Client: The target is a ribonuclease HI family protein from Chloroflexota.

Target sequence: MEFDELWQAIQALDPGEKQELFERLKAEIGEEAGEQAKTPSFLKQSFTVSDAAWEDEADYVILFDGGSEGNPGPGYGSYLLKTRSGRKRITRLEFGEATSNEAEYKTLLAALTELVEEIERAGKSPAEFTVEVRGDSALVVNQVLGRWKAKEPRLKALRDEARRLLSRFKAHRVLKVPREEVKAELGH

Starting minibinder sequence: QLNLSLEERKERAGRVYFILKDLAKNGVITYDEAEEYFLAYLAKQGVEPSDELFDEFNETFYRYYRR

Predicted complex (target, then binder):
Amino acid sequence: MEFDELWQAIQALDPGEKQELFERLKAEIGEEAGEQAKTPSFLKQSFTVSDAAWEDEADYVILFDGGSEGNPGPGYGSYLLKTRSGRKRITRLEFGEATSNEAEYKTLLAALTELVEEIERAGKSPAEFTVEVRGDSALVVNQVLGRWKAKEPRLKALRDEARRLLSRFKAHRVLKVPREEVKAELGH
Amino acid sequence: QLNLSLEERKERAGRVYFILKDLAKNGVITYDEAEEYFLAYLAKQGVEPSDELFDEFNETFYRYYRR
């Protein structure tokens, strides 16, 4: 089915019919998930915020979200930078032409870069601090964590830069969080 | 179906992505639900998630949902 036809067919459905469509898709997907390779790692990403390296809250928390109007199209992003003391700051960004994945990465990089610069302006080193990064993009989170390959050269370069900045910290963790949490915190 | 080429499986995945994203945009399901089920679908189809694939799917979606 061509996308014009698909789009028209979907627009003709009422909410109840759309819900039924989802239930049909869900039944097909859920019944056969065990026949593929292991369950996709993202479905089992119970993001554990505690580990043996650190007990509880990070010194800094970054929450980020990026996107574009069209793919590619005008790119935008927002991030929150929060300290353990509860101080927080939201920054909004506009990028030129970008894909939505590029915008996600550029937003993350802007946040990490600002954090590193702020630490260094205070005469300290990122190696003294822990950072927790939260995002709703499964692709970016899994590529940064090394669970998925970054094949597109532009995204690979952005991923490598993010990992390089993160590696400067005493410890870091990168978490996939619900979109609703991102929207609530960033005001989308 | 299971004997489909990789390219045919990617084409099917693009249509599933389109549907799930419409359902999420219209509030029928959450974006988290849409993402969860889509990645399970890719796993079922033996299609590796990749930045190139998601860029293609999003380009198609935003052709119809630009406004």

Consultant: Every structure and binding effect discussed here is a computational prediction, not a measurement.

Client: For the first trial, I'm thinking about Leu20Ser+Leu23Ile+Leu39Gln+Asp55Tyr in the binder. Worth it?

Consultant: Probably not; binding is predicted to fall sharply. In the starting design, the binder's Leu20 and Leu23 rest on the target's Phe22, and its Leu39 on the target's Phe42 and Trp148. The variant has no reliable pose. Replacing two of those leucines with polar residues plausibly costs hydrophobic packing, but no single change can be blamed.

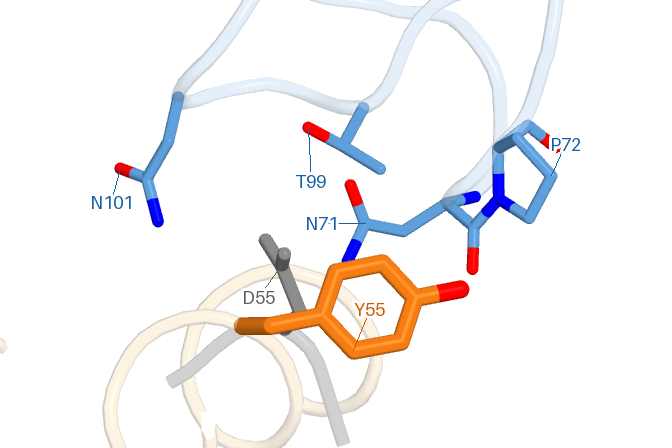
Asp55Tyr near the target's Asn71 and Asn101, with the variant laid onto the earlier pose, the old side chain gray, the new one orange and target residues blue. These views use one predicted model apiece and draw its polar contacts as dashes; the text goes by what most predictions agree on, which may be fewer bonds.

Client: After Pro49His+Asp55Glu, does the binder bind more or less avidly?

Consultant: Less avidly, the prediction suggests. The binder's loop residue Pro49 lies against the target's Trp148, while its Asp55 only grazes the target. Neither replacement holds a contact. The pose shifts, and the binder's Asp32 loses its salt bridge to the target's Lys176. Proline may help by both stiffening the loop and covering the aromatic ring. The starting design stays.

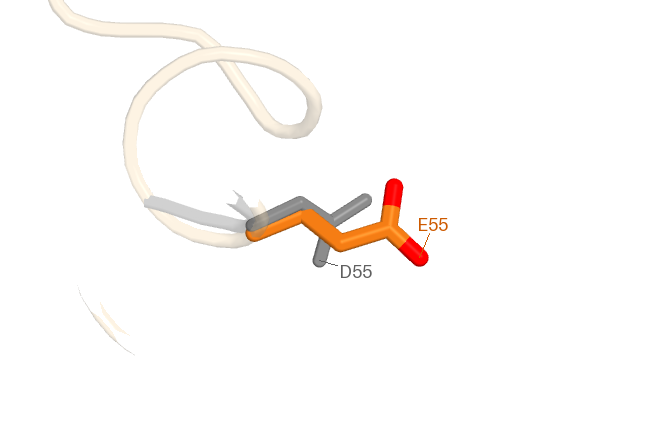
Asp55Glu, with the old binder laid onto the new pose and no target residue close enough to draw.

Client: Classify Asp22Tyr+Tyr31Glu+Glu36Asn+Ser50Asp as affinity-enhancing, affinity-reducing or neutral.

Consultant: Affinity-enhancing, as modelled. In the binder's first helix, Tyr22 gives up aspartate's hydrogen bond to the target's Gln11 and salt bridge to its Lys18, and lays a ring against the target's Trp7, Ile10 and Lys18. The binder's Glu31 and Asp50 add salt bridges to the target's Arg179 and Lys151, respectively, where the old residues only packed. Its Asn36 touches the target's Gln36. Broader hydrophobic cover and matched charges may both help. All four changes carry forward into the best design so far.

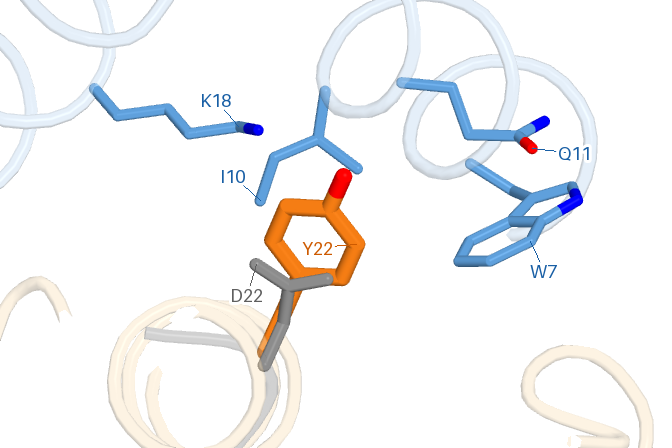
Asp22Tyr beside the target's Trp7, Ile10, Gln11 and Lys18.

Client: Should I expect Ile29Ala+Asn36Glu+Asp51Asn+Glu52Lys to boost binding?

Consultant: No, expect a decline. The binder's Ala29 still reaches the target's Phe22, but the other new residues make no lasting contact. At the start of the binder's third helix, Asp51 hydrogen-bonds to the target's Gln143 and the backbone of its Lys151 and Glu152. Asparagine loses all of that, perhaps because the site favors a charged acceptor. Lysine at binder position 52 could also be repelled by the target's Lys151.

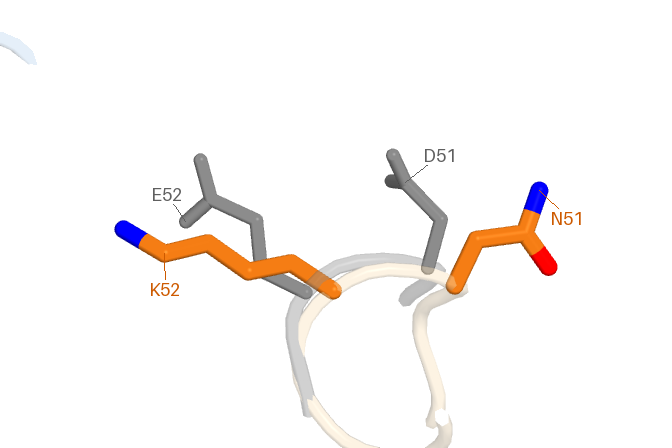
Asp51Asn+Glu52Lys, with the old binder laid onto the new pose and no target residue near enough to show.

Client: What about Val16Phe+Ile19Trp+Ala40Leu+Thr60Ser? Worth it?

Consultant: Probably not; a large loss of binding is predicted. The binder's Ile19 fits among the target's Leu6, Ile10, Leu21 and Leu25, whereas tryptophan keeps only Ile10 and Leu25. The binder's Phe16 gains the target's Ile29, but its Ser60 loses the target's Phe3, and neighboring first-helix contacts disappear. Two bulky rings may crowd a surface that suits smaller aliphatic residues.

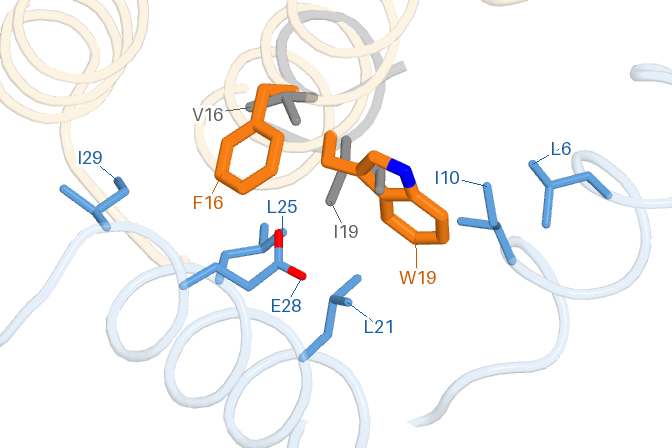
Ile19Trp+Val16Phe with the target's Leu6, Ile10, Leu21, Leu25 and Ile29.

Client: With Glu35Leu+Asp51Asn+Asp55Phe+Thr60Ile, is binding more or less avid?

Consultant: Less avid, according to the prediction. Leucine at binder position 35 cannot keep glutamate's salt bridge to the target's Lys176, and asparagine again loses Asp51's hydrogen bonds. The pose shifts, leaving the binder's Asn51 on the target's Phe42 and its Phe55 on the target's His172. The new packing apparently fails to make up for the lost polar anchors.

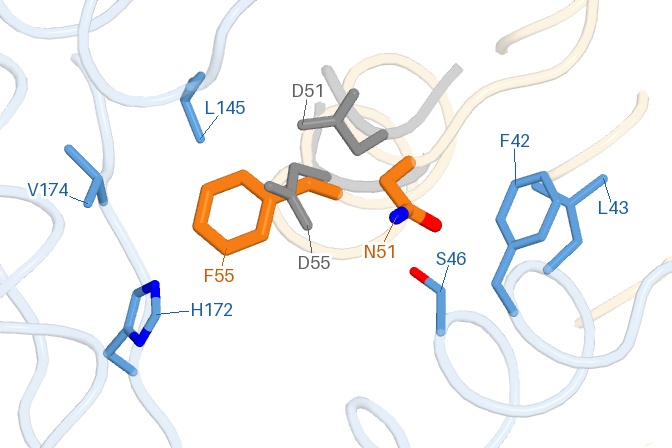
Asp51Asn+Asp55Phe near the target's Phe42 and His172, with the old binder laid onto the new pose.

Client: How would you classify Phe54Leu+Thr60Arg?

Consultant: As affinity-enhancing in the prediction. Both sit in the binder's third helix. Position 54 trades packing on the target's Leu139 for its Trp148, while Arg60 touches the target's Phe3, as threonine does. The binder's Asn26 and Asp50 also pick up the target's Lys18 and Lys149, respectively. The smaller leucine may let the helix settle more closely, though neither change is tested alone. Both join the best design so far.

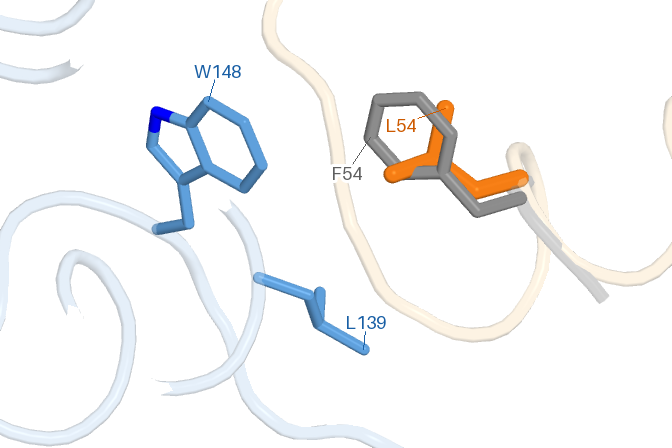
Phe54Leu beside the target's Leu139 and Trp148.

Client: Should I expect a boost from Leu20Phe+Leu42Met+Asn58Gly+Tyr64Leu?

Consultant: No, expect a steep decline. The binder's Tyr64 lies against the target's Phe3, Asp4 and Trp7 and hydrogen-bonds to Asp4's side chain and backbone. Leucine keeps the packing but cannot supply those bonds. The binder's Phe20 extends to the target's Ile29, while its Val16 loses the target's Leu25. Binder positions 42 and 58 contribute little contact, although glycine could destabilize the third helix.

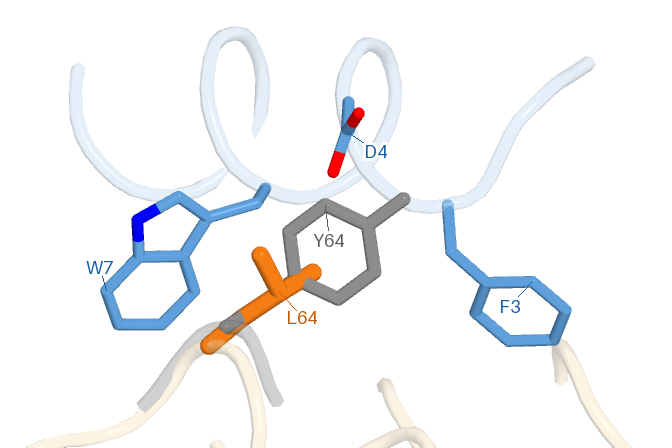
Tyr64Leu with the target's Phe3, Asp4 and Trp7.

Client: I'm considering Val28Phe+Asp32Glu. Is that worthwhile?

Consultant: Probably not; predicted binding drops substantially. In the binder's second helix, Asp32 packs against the target's Pro178 and Arg179 and hydrogen-bonds to Arg179's backbone. Glutamate loses that bond, and the binder's neighboring Glu31 loses its salt bridge. The same charge on a longer side chain may simply miss the geometry. Meanwhile, phenylalanine at binder position 28 trades the target's Gln19 for its Pro15, so either change could be responsible.

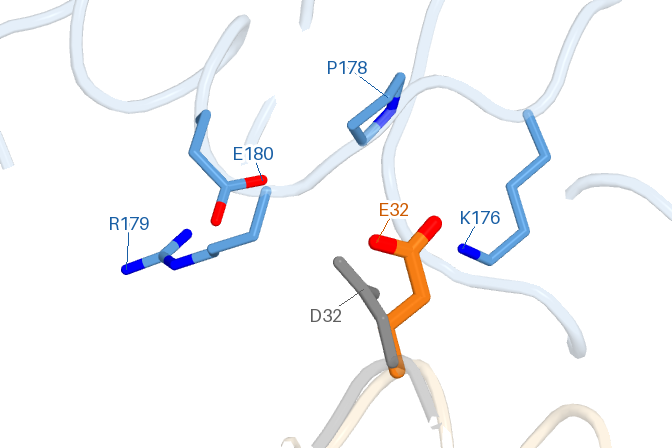
Asp32Glu near the target's Pro178, Arg179 and Glu180.

Client: After Tyr22Phe+Asn26Thr+Glu52Val+Arg60Thr, does it bind more or less avidly?

Consultant: Apparently neither; predicted binding looks about the same. The binder's Phe22 keeps tyrosine's contacts with the target's Trp7, Ile10 and Lys18 and adds its Gln11, suggesting that the ring matters more than the hydroxyl. Binder positions 26, 52 and 60 still touch the target's Lys18, Lys151 and Phe3, respectively. None of these changes is carried forward.

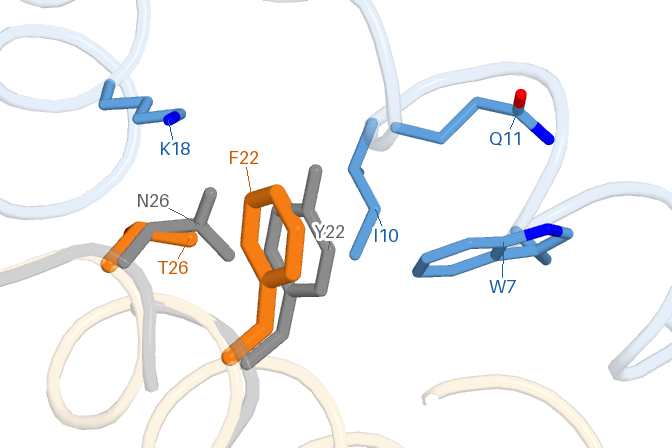
Tyr22Phe+Asn26Thr beside the target's Trp7, Ile10, Gln11 and Lys18.

Client: Is Asn26Thr+Glu52Val by itself affinity-enhancing, affinity-reducing or neutral?

Consultant: Neutral, as computed. The binder's Thr26 only brushes the target's Lys18, while its Val52 packs on the target's Lys151 and Glu152, so an acid seems unnecessary there. Since the previous trial comes out similarly, Tyr22Phe+Arg60Thr appears to make little difference in this background. That hints that Arg60 is dispensable. The best design so far stands.

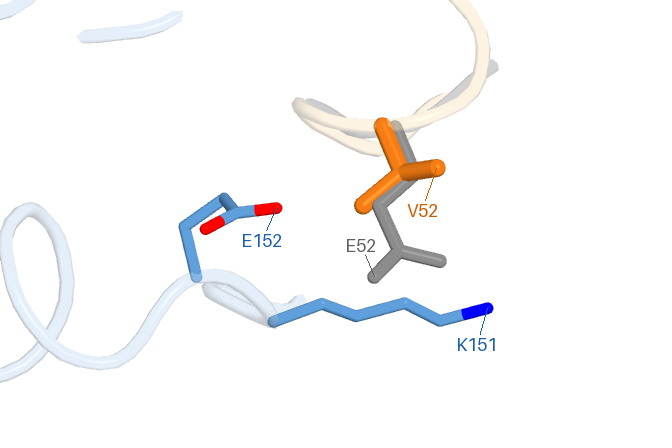
Glu52Val next to the target's Lys151 and Glu152.

Client: Should Leu23Phe+Arg60Ser boost binding?

Consultant: No, expect a large decline. Beyond leucine's contacts with the target's Lys18 and Phe22, the binder's Phe23 reaches the target's Ile10 and Leu21. However, the binder's Ile19, Asn26 and Val28 lose packing, as though the ring displaces its neighbors. Its Ser60 keeps the target's Phe3 and hydrogen-bonds to the backbone of the target's Met1. Crowding is a plausible cause, though the serine cannot be ruled out.

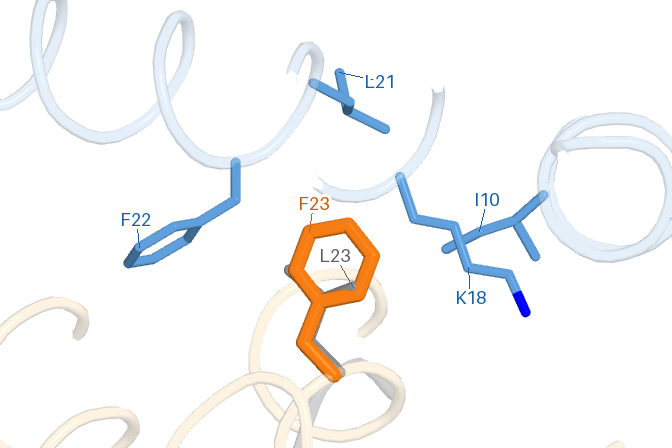
Leu23Phe among the target's Ile10, Lys18, Leu21 and Phe22.

Client: Would Glu35Leu+Lys44Asn+Pro49Tyr+Arg60Lys be worth it?

Consultant: Probably not; binding is predicted to weaken greatly. The binder's Leu35 packs on the target's Ala138 and Trp148 but forfeits the salt bridge to its Lys176, which the binder's Asp32 picks up. The binder's Tyr49 keeps the target's Trp148 but loses proline's contact with its Phe42, and the binder's Glu31 loses its salt bridge. Both trials replacing Pro49 fare poorly, as do both with Glu35Leu, always alongside other changes.

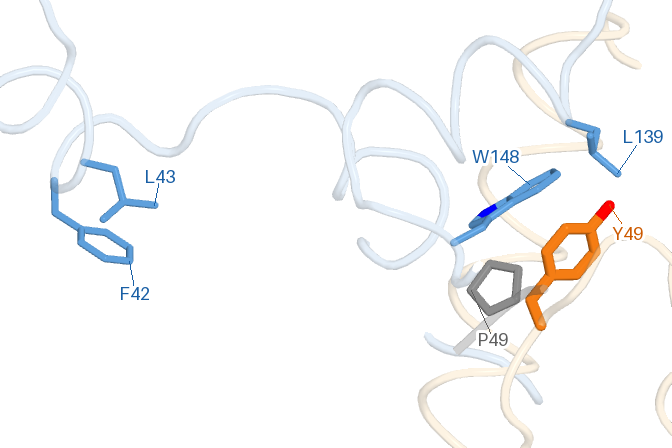
Pro49Tyr with the target's Phe42, Leu43, Leu139 and Trp148.

Client: Does Gln1Leu+Tyr37Phe+Asn58Asp+Tyr65Pro make binding more or less avid?

Consultant: Much less avid, the prediction suggests. The binder's Phe37 retains tyrosine's packing on the target's Phe22, Lys26 and Ile29, and binder positions 1 and 58 have little contact to lose. The clearest local cost is near the binder's end, where Tyr65 rests on the target's Trp7 and proline hardly reaches it. The contacts don't fully explain so large a drop.

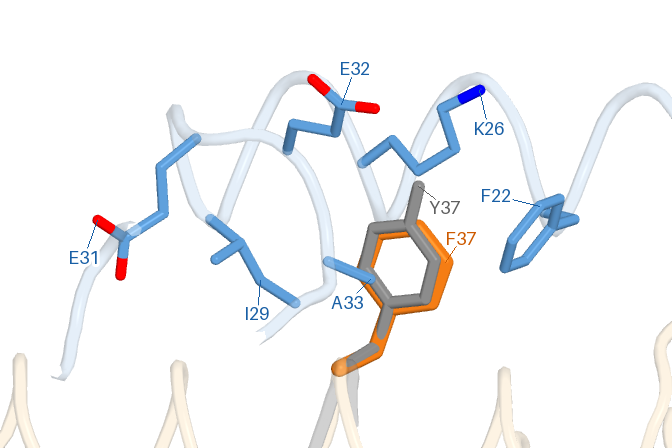
Tyr37Phe beside the target's Phe22, Lys26 and Ile29.

Client: How do you classify Gln1Glu+Ala43Asp+Asp51Gln+Arg60Tyr?

Consultant: Strongly affinity-reducing, as modelled. Binder positions 1 and 43 stay away from the target, and the binder's Tyr60 touches the target's Met1 and Phe3. Glutamine at binder position 51 loses aspartate's hydrogen bonds and packing, merely grazing the target's Asn101. Every trial putting an amide there is predicted to bind worse, which suggests a need for the short, charged side chain, though none isolates it.

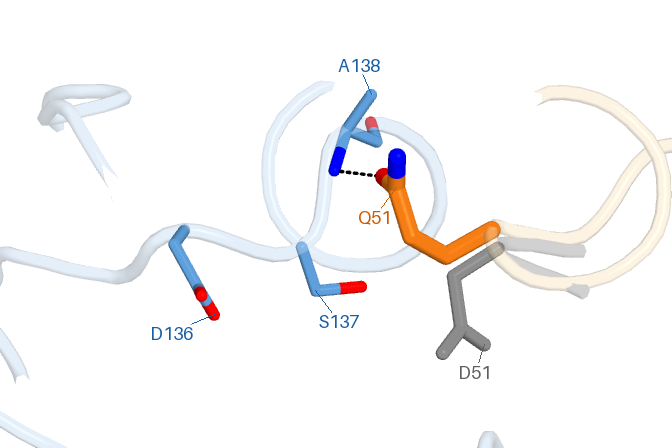
Asp51Gln near the target's Asp136, Ser137 and Ala138, with the old binder laid onto the new pose.

Client: Which design is best overall?

Consultant: The one from the seventh trial, carrying Asp22Tyr+Tyr31Glu+Glu36Asn+Ser50Asp+Phe54Leu+Thr60Arg. It is predicted to bind far better than the starting design, with a confidently modelled interface.

Final sequence: QLNLSLEERKERAGRVYFILKYLAKNGVITEDEAENYFLAYLAKQGVEPDDELLDEFNERFYRYYRR

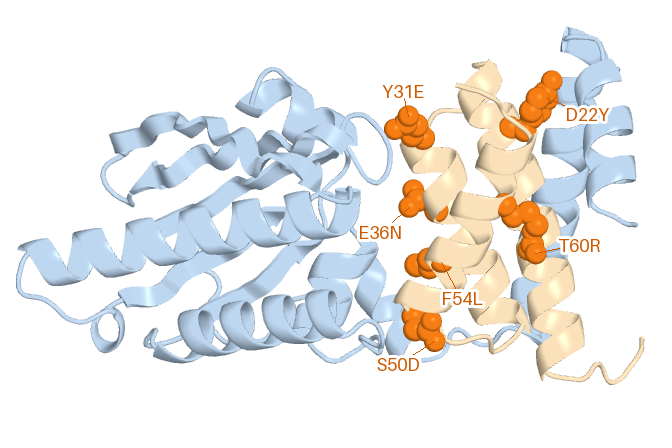
The whole final complex, with the target pale blue, the binder pale orange and side chains that differ from the start as orange spheres.

Client: What does this target want from a binder?

Consultant: The predictions favor hydrophobic cover on one region and well-placed acids on another. The target's N-terminal helices suit aliphatic residues at binder positions 16, 19, 20 and 23, with aromatic rings at 18, 22, 37 and 65 and a hydrogen-bonding tyrosine at 64. The binder's Pro49 and Leu54 cover the target's Trp148.

Acids at binder positions 31, 35 and 50 pair with the target's Arg179, Lys176 and Lys151, respectively. Aspartates at binder positions 32 and 51 hydrogen-bond to the target's backbone, and Asp51 also to the target's Gln143. Binder positions 26, 52 and 60 tolerate some variation.

Although these lessons come from grouped changes, the predictions argue against enlarging the first helix's aliphatic residues into rings, lengthening or neutralizing the anchoring aspartates, replacing Pro49, or giving up the binder's terminal tyrosines at 64 and 65.